Side-chain changes in a minibinder against a DUF3052 protein

The target was a DUF3052 domain-containing protein from Actinomycetes: MSSTAGGGSTQTGSVTGPAERLGFKPGMVIQELGWDNDTDDGLRVAIEDAIDADMVDGDYGNVVDAVLLWWRKEDGDLVDGLVDSLTDLVGGGVIWLLTPKIGRPNAVDAADVAEAAPVAGLAQTTTAGVSKDWAATRLVAPKTPA

The starting design was a 91-residue minibinder: PTIRDALEEIYRKLMEAAEGEEREVIRQVKAEFEREYPELARKEGTEENIKKFMYYFGKVARRFYKANGLDQEDFLARLAEFVREWKRKNQ

The site was a strongly acidic face of the target. It included a helix carrying Asp41, Gly42, Arg44, Val45, Glu48 and Asp49, a strand carrying Glu32, a loop with Trp35, Asp36 and Asn37, and further loop residues from Asp52 to Asp57. All structures were computer-generated, and the effects on binding were predicted from them, with nothing measured.

The binder met this face mainly through helix 4. Its Lys51, Lys52 and Lys66 formed salt bridges with target Asp36, Asp59 and Asp49, respectively, while its Lys59 and Arg62 both paired with target Glu48. Binder Met54 and Tyr55 lay against target Trp35, and Gln72, on helix 5, hydrogen-bonded to target Asp41. Each variant was made from, and compared with, the working design, meaning the best binder design up to that point.

The first variant, with phenylalanine in place of Tyr55 and glutamate in place of Lys59, was a much poorer predicted binder. On helix 4, Tyr55 had hydrogen-bonded to target Glu32, and Lys59 had reached target Glu48, Asp54 and the backbone of Met55, although it sat near the target's like-charged Arg44. The variant could not be placed reliably on the target. Phenylalanine lacks the hydroxyl and glutamate reverses the charge, so either change could have been responsible.

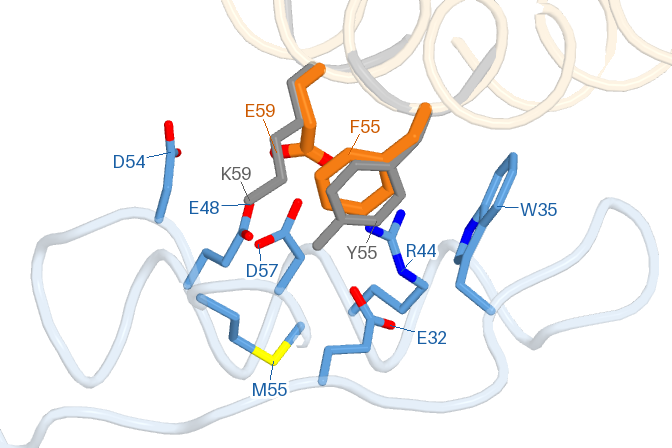
Phenylalanine in place of Tyr55 and glutamate in place of Lys59, overlaid on the earlier pose near target Glu32, Trp35 and Glu48, with old side chains gray, new ones orange and target residues blue. Throughout, dashed lines are the polar contacts of just the one model drawn; the description keeps to bonds found in a majority of the models.

Glutamate in place of Arg84, on helix 5, was predicted to be strongly deleterious. The arginine had only grazed target Asn37, and the variant gave no dependable complex. So small a contact did not explain the loss, though a more negative binder may have been less suited to the acidic surface.

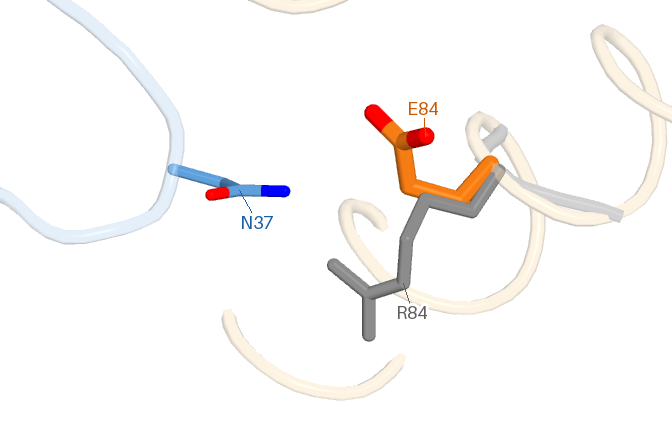
Glutamate in place of Arg84, overlaid on the earlier pose beside target Asn37.

Leucine in place of Lys51, on helix 4, made a much poorer predicted binder. Leucine cannot form the salt bridge that lysine had made with target Asp36, and the binding mode became uncertain. That suggested the charge pair helped to locate the helix on the target loop.

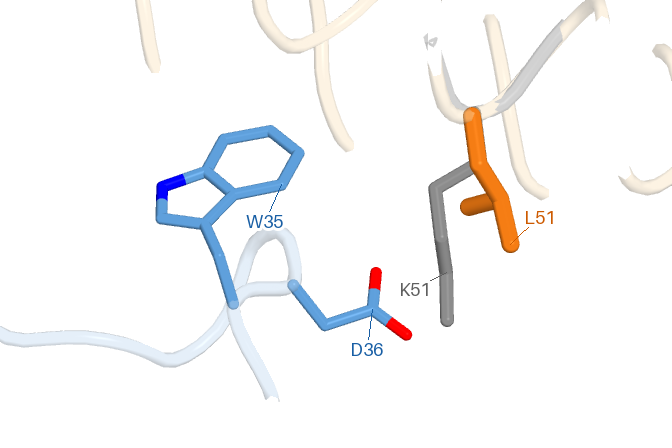
Leucine in place of Lys51, overlaid on the earlier pose near target Trp35 and Asp36.

With aspartate in place of Ala80, on helix 5, the design was a far poorer predicted binder. Alanine had made only marginal contact with target Asn37, and no trustworthy arrangement emerged for the variant. A carboxylate here may have been repelled by nearby target acids.

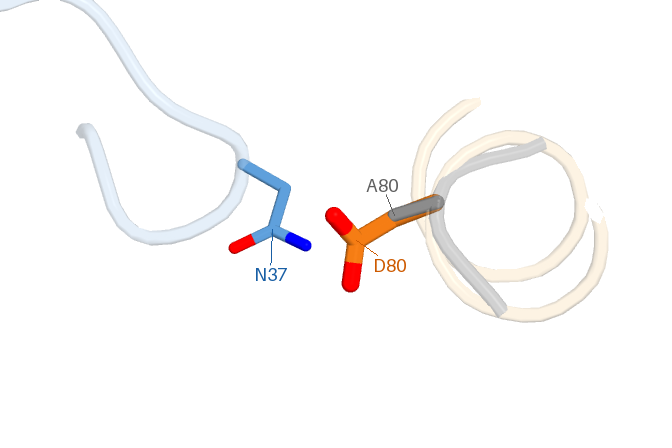
Aspartate in place of Ala80, overlaid on the earlier pose beside target Asn37.

Tryptophan in place of Lys52, together with histidine in place of Tyr55, was predicted to be highly deleterious. These helix 4 changes removed the lysine that paired with target Asp59 and the tyrosine that spanned target Glu32 and Trp35. The new contacts could not be modelled with confidence, and the loss could not be assigned to either change alone.

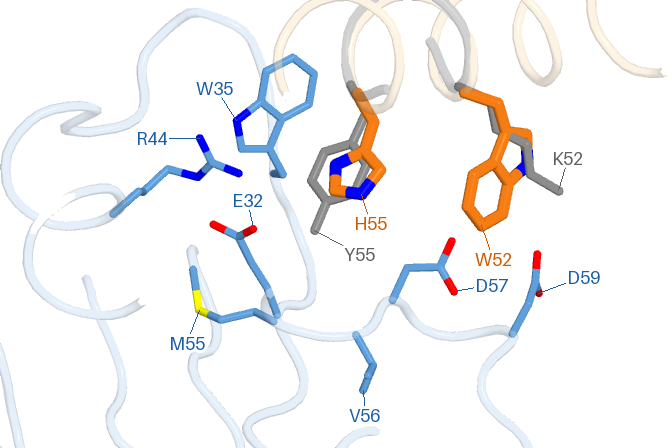
Tryptophan in place of Lys52 and histidine in place of Tyr55, overlaid on the earlier pose near target Glu32, Trp35 and Asp59.

A variant with leucine in place of Arg84 was a much poorer predicted binder. It had no well-defined position on the target, which the arginine's faint contact with target Asn37 again failed to explain. Since a neutral and an acidic replacement had both fared badly, losing the positive charge may have mattered in this background.

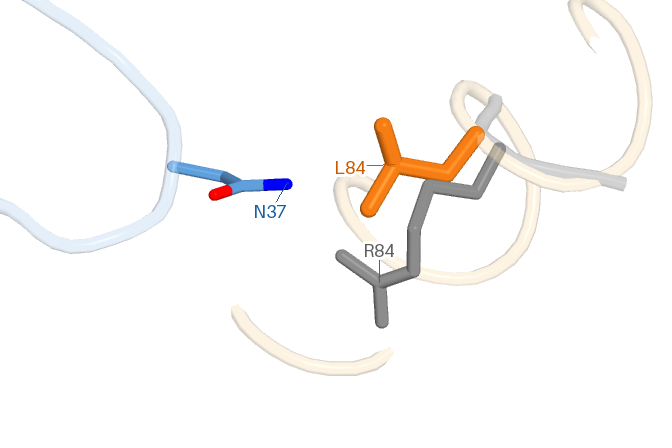
Leucine in place of Arg84, overlaid on the earlier pose beside target Asn37.

Valine in place of Lys51 was predicted to be deleterious. Like leucine, it offered no charge to target Asp36 and left the complex poorly defined. The two results were consistent with a need for the salt bridge.

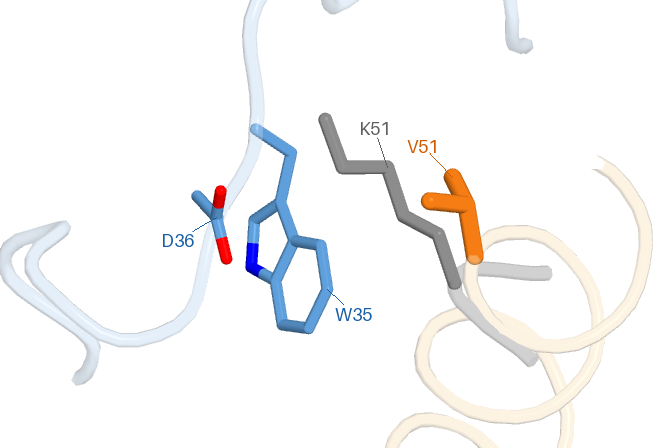
Valine in place of Lys51, overlaid on the earlier pose near target Trp35 and Asp36.

Lysine in place of Leu76, on helix 5, was predicted to be neutral. A glancing contact with target Asp41 became a salt bridge, but binder Lys59 lost its packing against target Asp54, and binder Glu48 came close to the like-charged target Asp59. These effects may have cancelled, and the change was not kept.

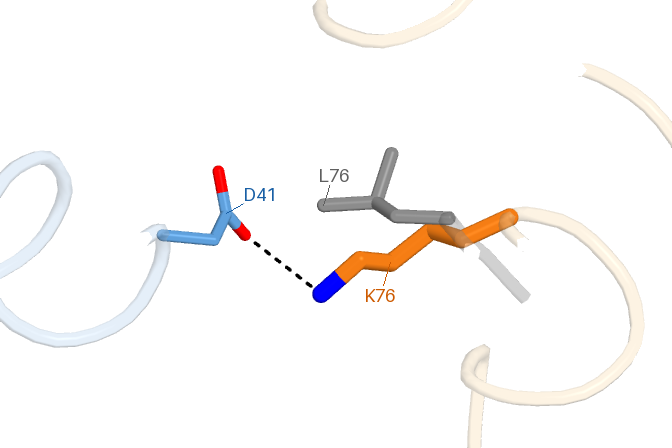
Lysine in place of Leu76, beside target Asp41.

Putting isoleucine in place of Tyr55 gave a far poorer predicted binder. No reliable complex was obtained, but isoleucine has neither a hydroxyl for target Glu32 nor an aromatic ring to lay against target Trp35. This variant isolated the importance of the tyrosine, without showing which feature counted more. The starting sequence remained the working design.

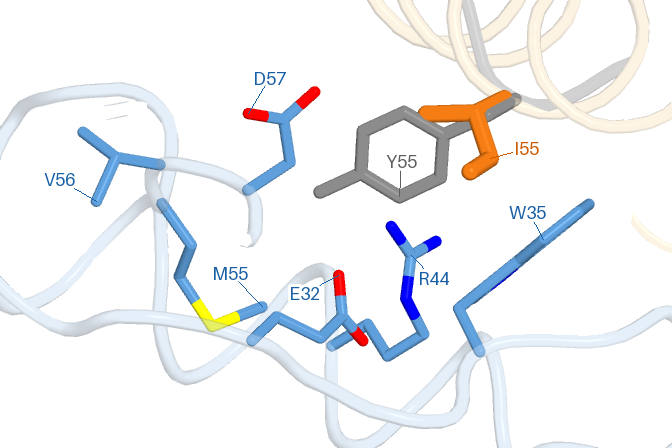
Isoleucine in place of Tyr55, overlaid on the earlier pose near target Glu32, Trp35 and Arg44.

Histidine in place of Met54, on helix 4, gave a better predicted binder. It rested against target Trp35 and Asn37, as methionine had. Elsewhere, binder Glu73 gained contact with target Gly42, and binder Lys59 no longer sat close to target Arg44. A flat, polar ring may have suited the neighbouring indole and amide better, or the benefit may have come from those wider adjustments. His54 entered the working design.

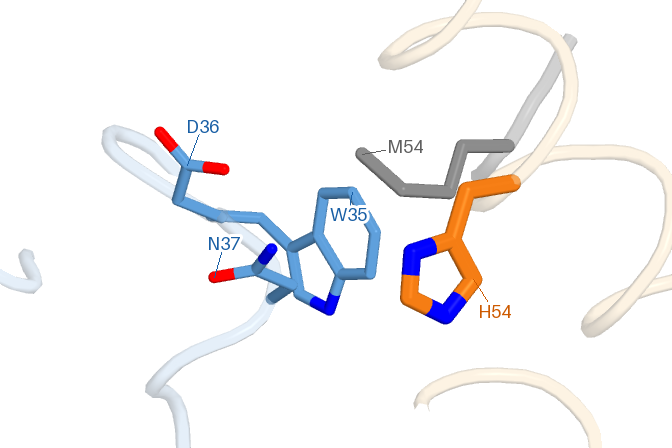
Histidine in place of Met54, near target Trp35, Asp36 and Asn37.

On this background, glutamate in place of Arg84 was predicted to be deleterious. Glutamate hydrogen-bonded to target Asn37, which arginine had scarcely reached. However, binder Arg62 lost a salt bridge with target Asp54, and binder Glu73 lost its contact with target Gly42. The local gain apparently did not cover those losses, and Arg84 stayed.

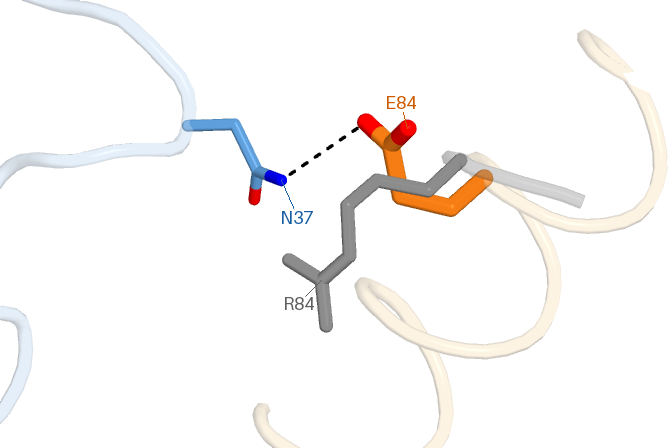
Glutamate in place of Arg84, beside target Asn37.

Glutamate in place of Tyr56, on helix 4, was predicted to be roughly neutral. The tyrosine's hydrogen bond to target Asp57 disappeared, and glutamate found no lasting partner. That bond therefore seemed dispensable, although the change was not carried forward.

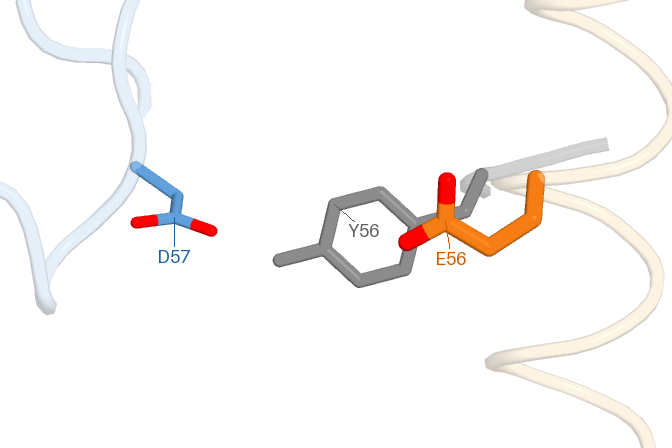
Glutamate in place of Tyr56, beside target Asp57.

The variant carrying threonine in place of Arg63, on helix 4, was a much poorer predicted binder. Arg63 had held no persistent contact with the target, and the variant's placement was unreliable, so contacts offered no explanation. Weaker long-range attraction or the low helix propensity of beta-branched threonine could have contributed.

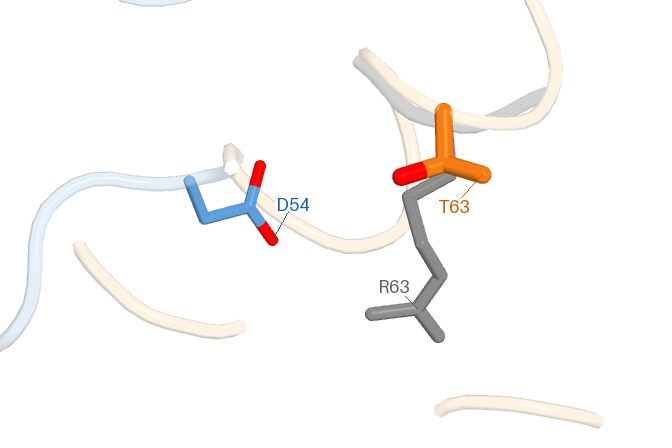
Threonine in place of Arg63, shown with target Asp54.

Lysine in place of Ala80 was predicted to be beneficial. Where alanine had no stable contact in the working design, lysine lay along target Asn37, hydrogen-bonded to the backbone of target Asn37 and Thr39, and formed a salt bridge with target Asp41. Binder Arg84 also gained a hydrogen bond to the backbone of target Asn37. Greater reach and a compatible charge probably explained the contrast with aspartate at this position. Lys80 joined His54 in the working design.

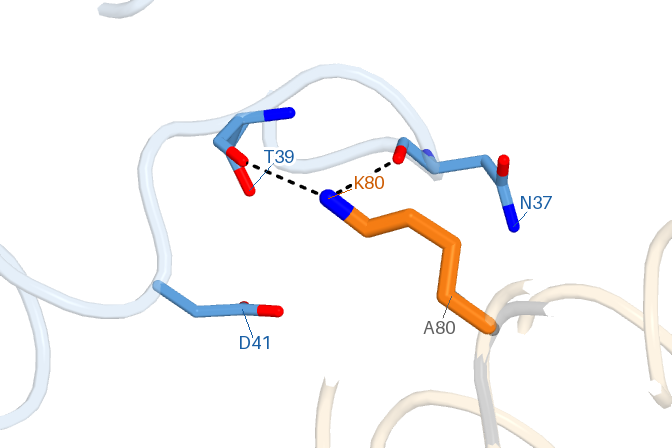
Lysine in place of Ala80, near target Asn37, Thr39 and Asp41.

Combining leucine in place of Gln72 with aspartate in place of Lys80 produced a far poorer predicted binder. In the working design, Gln72 had leaned on target Val45, while Lys80 had engaged target Asn37, Thr39 and Asp41. The variant yielded no convincing complex. Aspartate was the likelier cause, given its earlier result alone, but a cost from Leu72 could not be excluded.

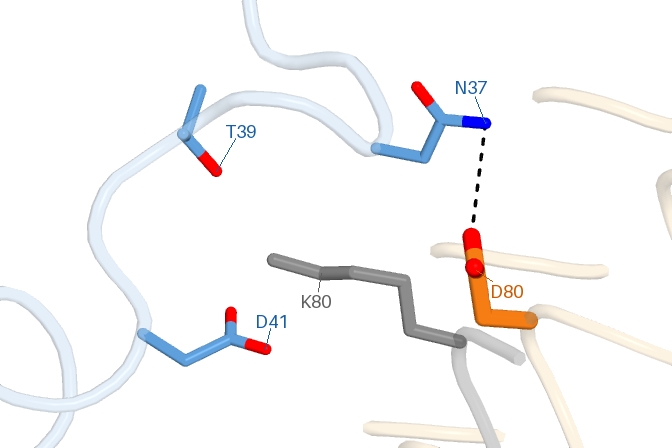
Aspartate in place of Lys80, near target Asn37, Thr39 and Asp41.

Leucine in place of Glu73 and glutamate in place of Arg84, both on helix 5, were together predicted to be beneficial. Glu73 had touched only target Gly42, whereas leucine covered Asp41, Gly42 and Val45 on the target helix. Glu84 kept a hydrogen bond to target Asn37 but lacked the arginine's packing and backbone bond there, and binder Lys80 lost its links to target Thr39 and Asp41.

Because Glu84 alone had twice been unfavorable, the broader nonpolar contact of Leu73 was the plausible source of the gain, although it was never tested alone. Removing one acid may also have made it easier to accept another. Both changes passed into the working design.

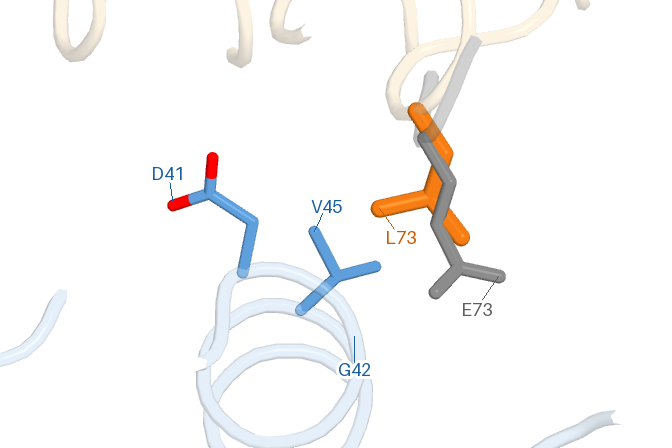
Leucine in place of Glu73, near target Asp41, Gly42 and Val45.

With leucine in place of Lys51 and phenylalanine in place of Leu73, the variant was a much poorer predicted binder. Leu51 preserved the lysine's packing against target Trp35 and Asp36 but lost the salt bridge. Phe73 still met target Gly42 and Val45 but no longer Asp41. The earlier results at position 51 pointed to the missing charge, leaving the effect of the larger ring unresolved.

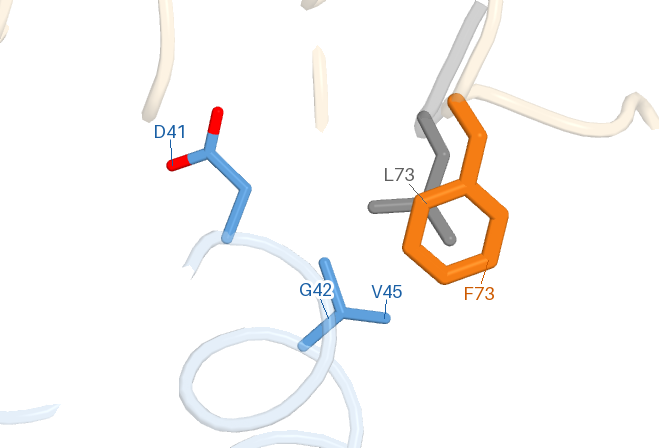
Phenylalanine in place of Leu73, near target Asp41, Gly42 and Val45.

Leucine in place of both Lys80 and Glu84 was predicted to be neutral. Leu80 still lay against target Asn37 and Leu84 only brushed it, so both positions lost their hydrogen bonds to that residue. Packing at position 80 may have been sufficient by then, or removing the acid at 84 may have offset the loss of lysine. Neither change was kept.

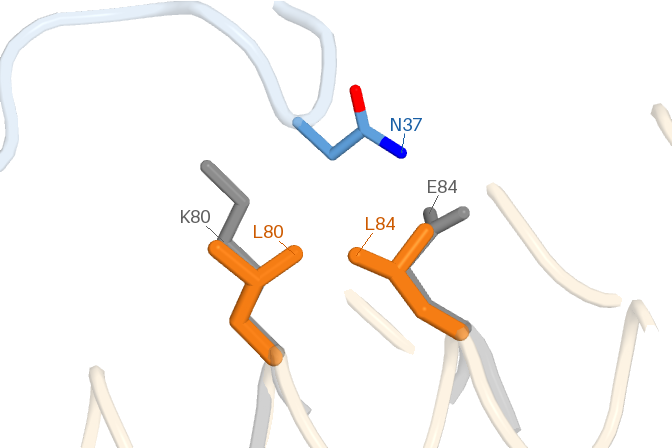
Leucine in place of Lys80 and of Glu84, beside target Asn37.

The best design overall carried histidine in place of Met54, leucine in place of Glu73, lysine in place of Ala80 and glutamate in place of Arg84. It was a far better predicted binder than the start, and its interface was modelled with confidence.

Its sequence was: PTIRDALEEIYRKLMEAAEGEEREVIRQVKAEFEREYPELARKEGTEENIKKFHYYFGKVARRFYKANGLDQLDFLARLKEFVEEWKRKNQ

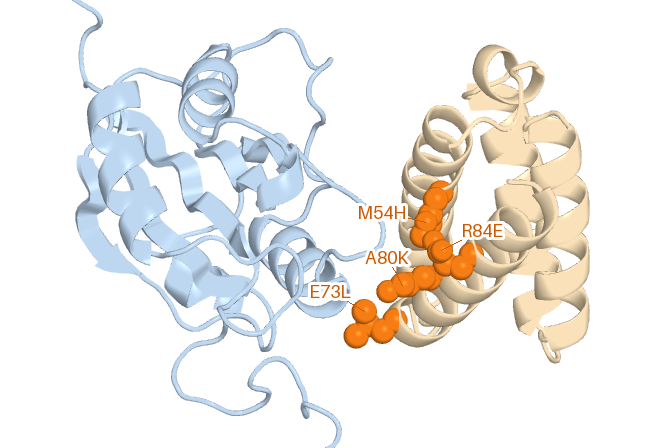
The whole final complex, with the target pale blue, the binder pale orange and the side chains that differ from the start as orange spheres.

For this target, the predictions favored a binder whose helix 4 set basic side chains against the acids and rings against target Trp35. The best-supported needs were lysine at 51 for target Asp36 and tyrosine at 55 for target Glu32 and Trp35, with histidine preferred to methionine at 54. In the final model, binder Lys59 met target Asp54 and Met55, binder Arg62 paired with target Glu48, and binder Lys66 paired with target Asp49 and Asp52, though none was varied alone. Binder Arg63 was worth keeping despite having no steady partner, whereas Tyr56 tolerated glutamate.

On helix 5, the predictions favored a long side chain at 80 reaching target Asn37 and, in combination with Glu84, leucine at 73 against the target helix. Position 76 accepted leucine or lysine, and the preference at 84 depended on the rest of the design. They disfavored aspartate at 80, aliphatic residues at 51 or 55, threonine at 63, and replacing Arg84 on its own. A new salt bridge or hydrogen bond did not guarantee a better predicted binder when contacts elsewhere were lost.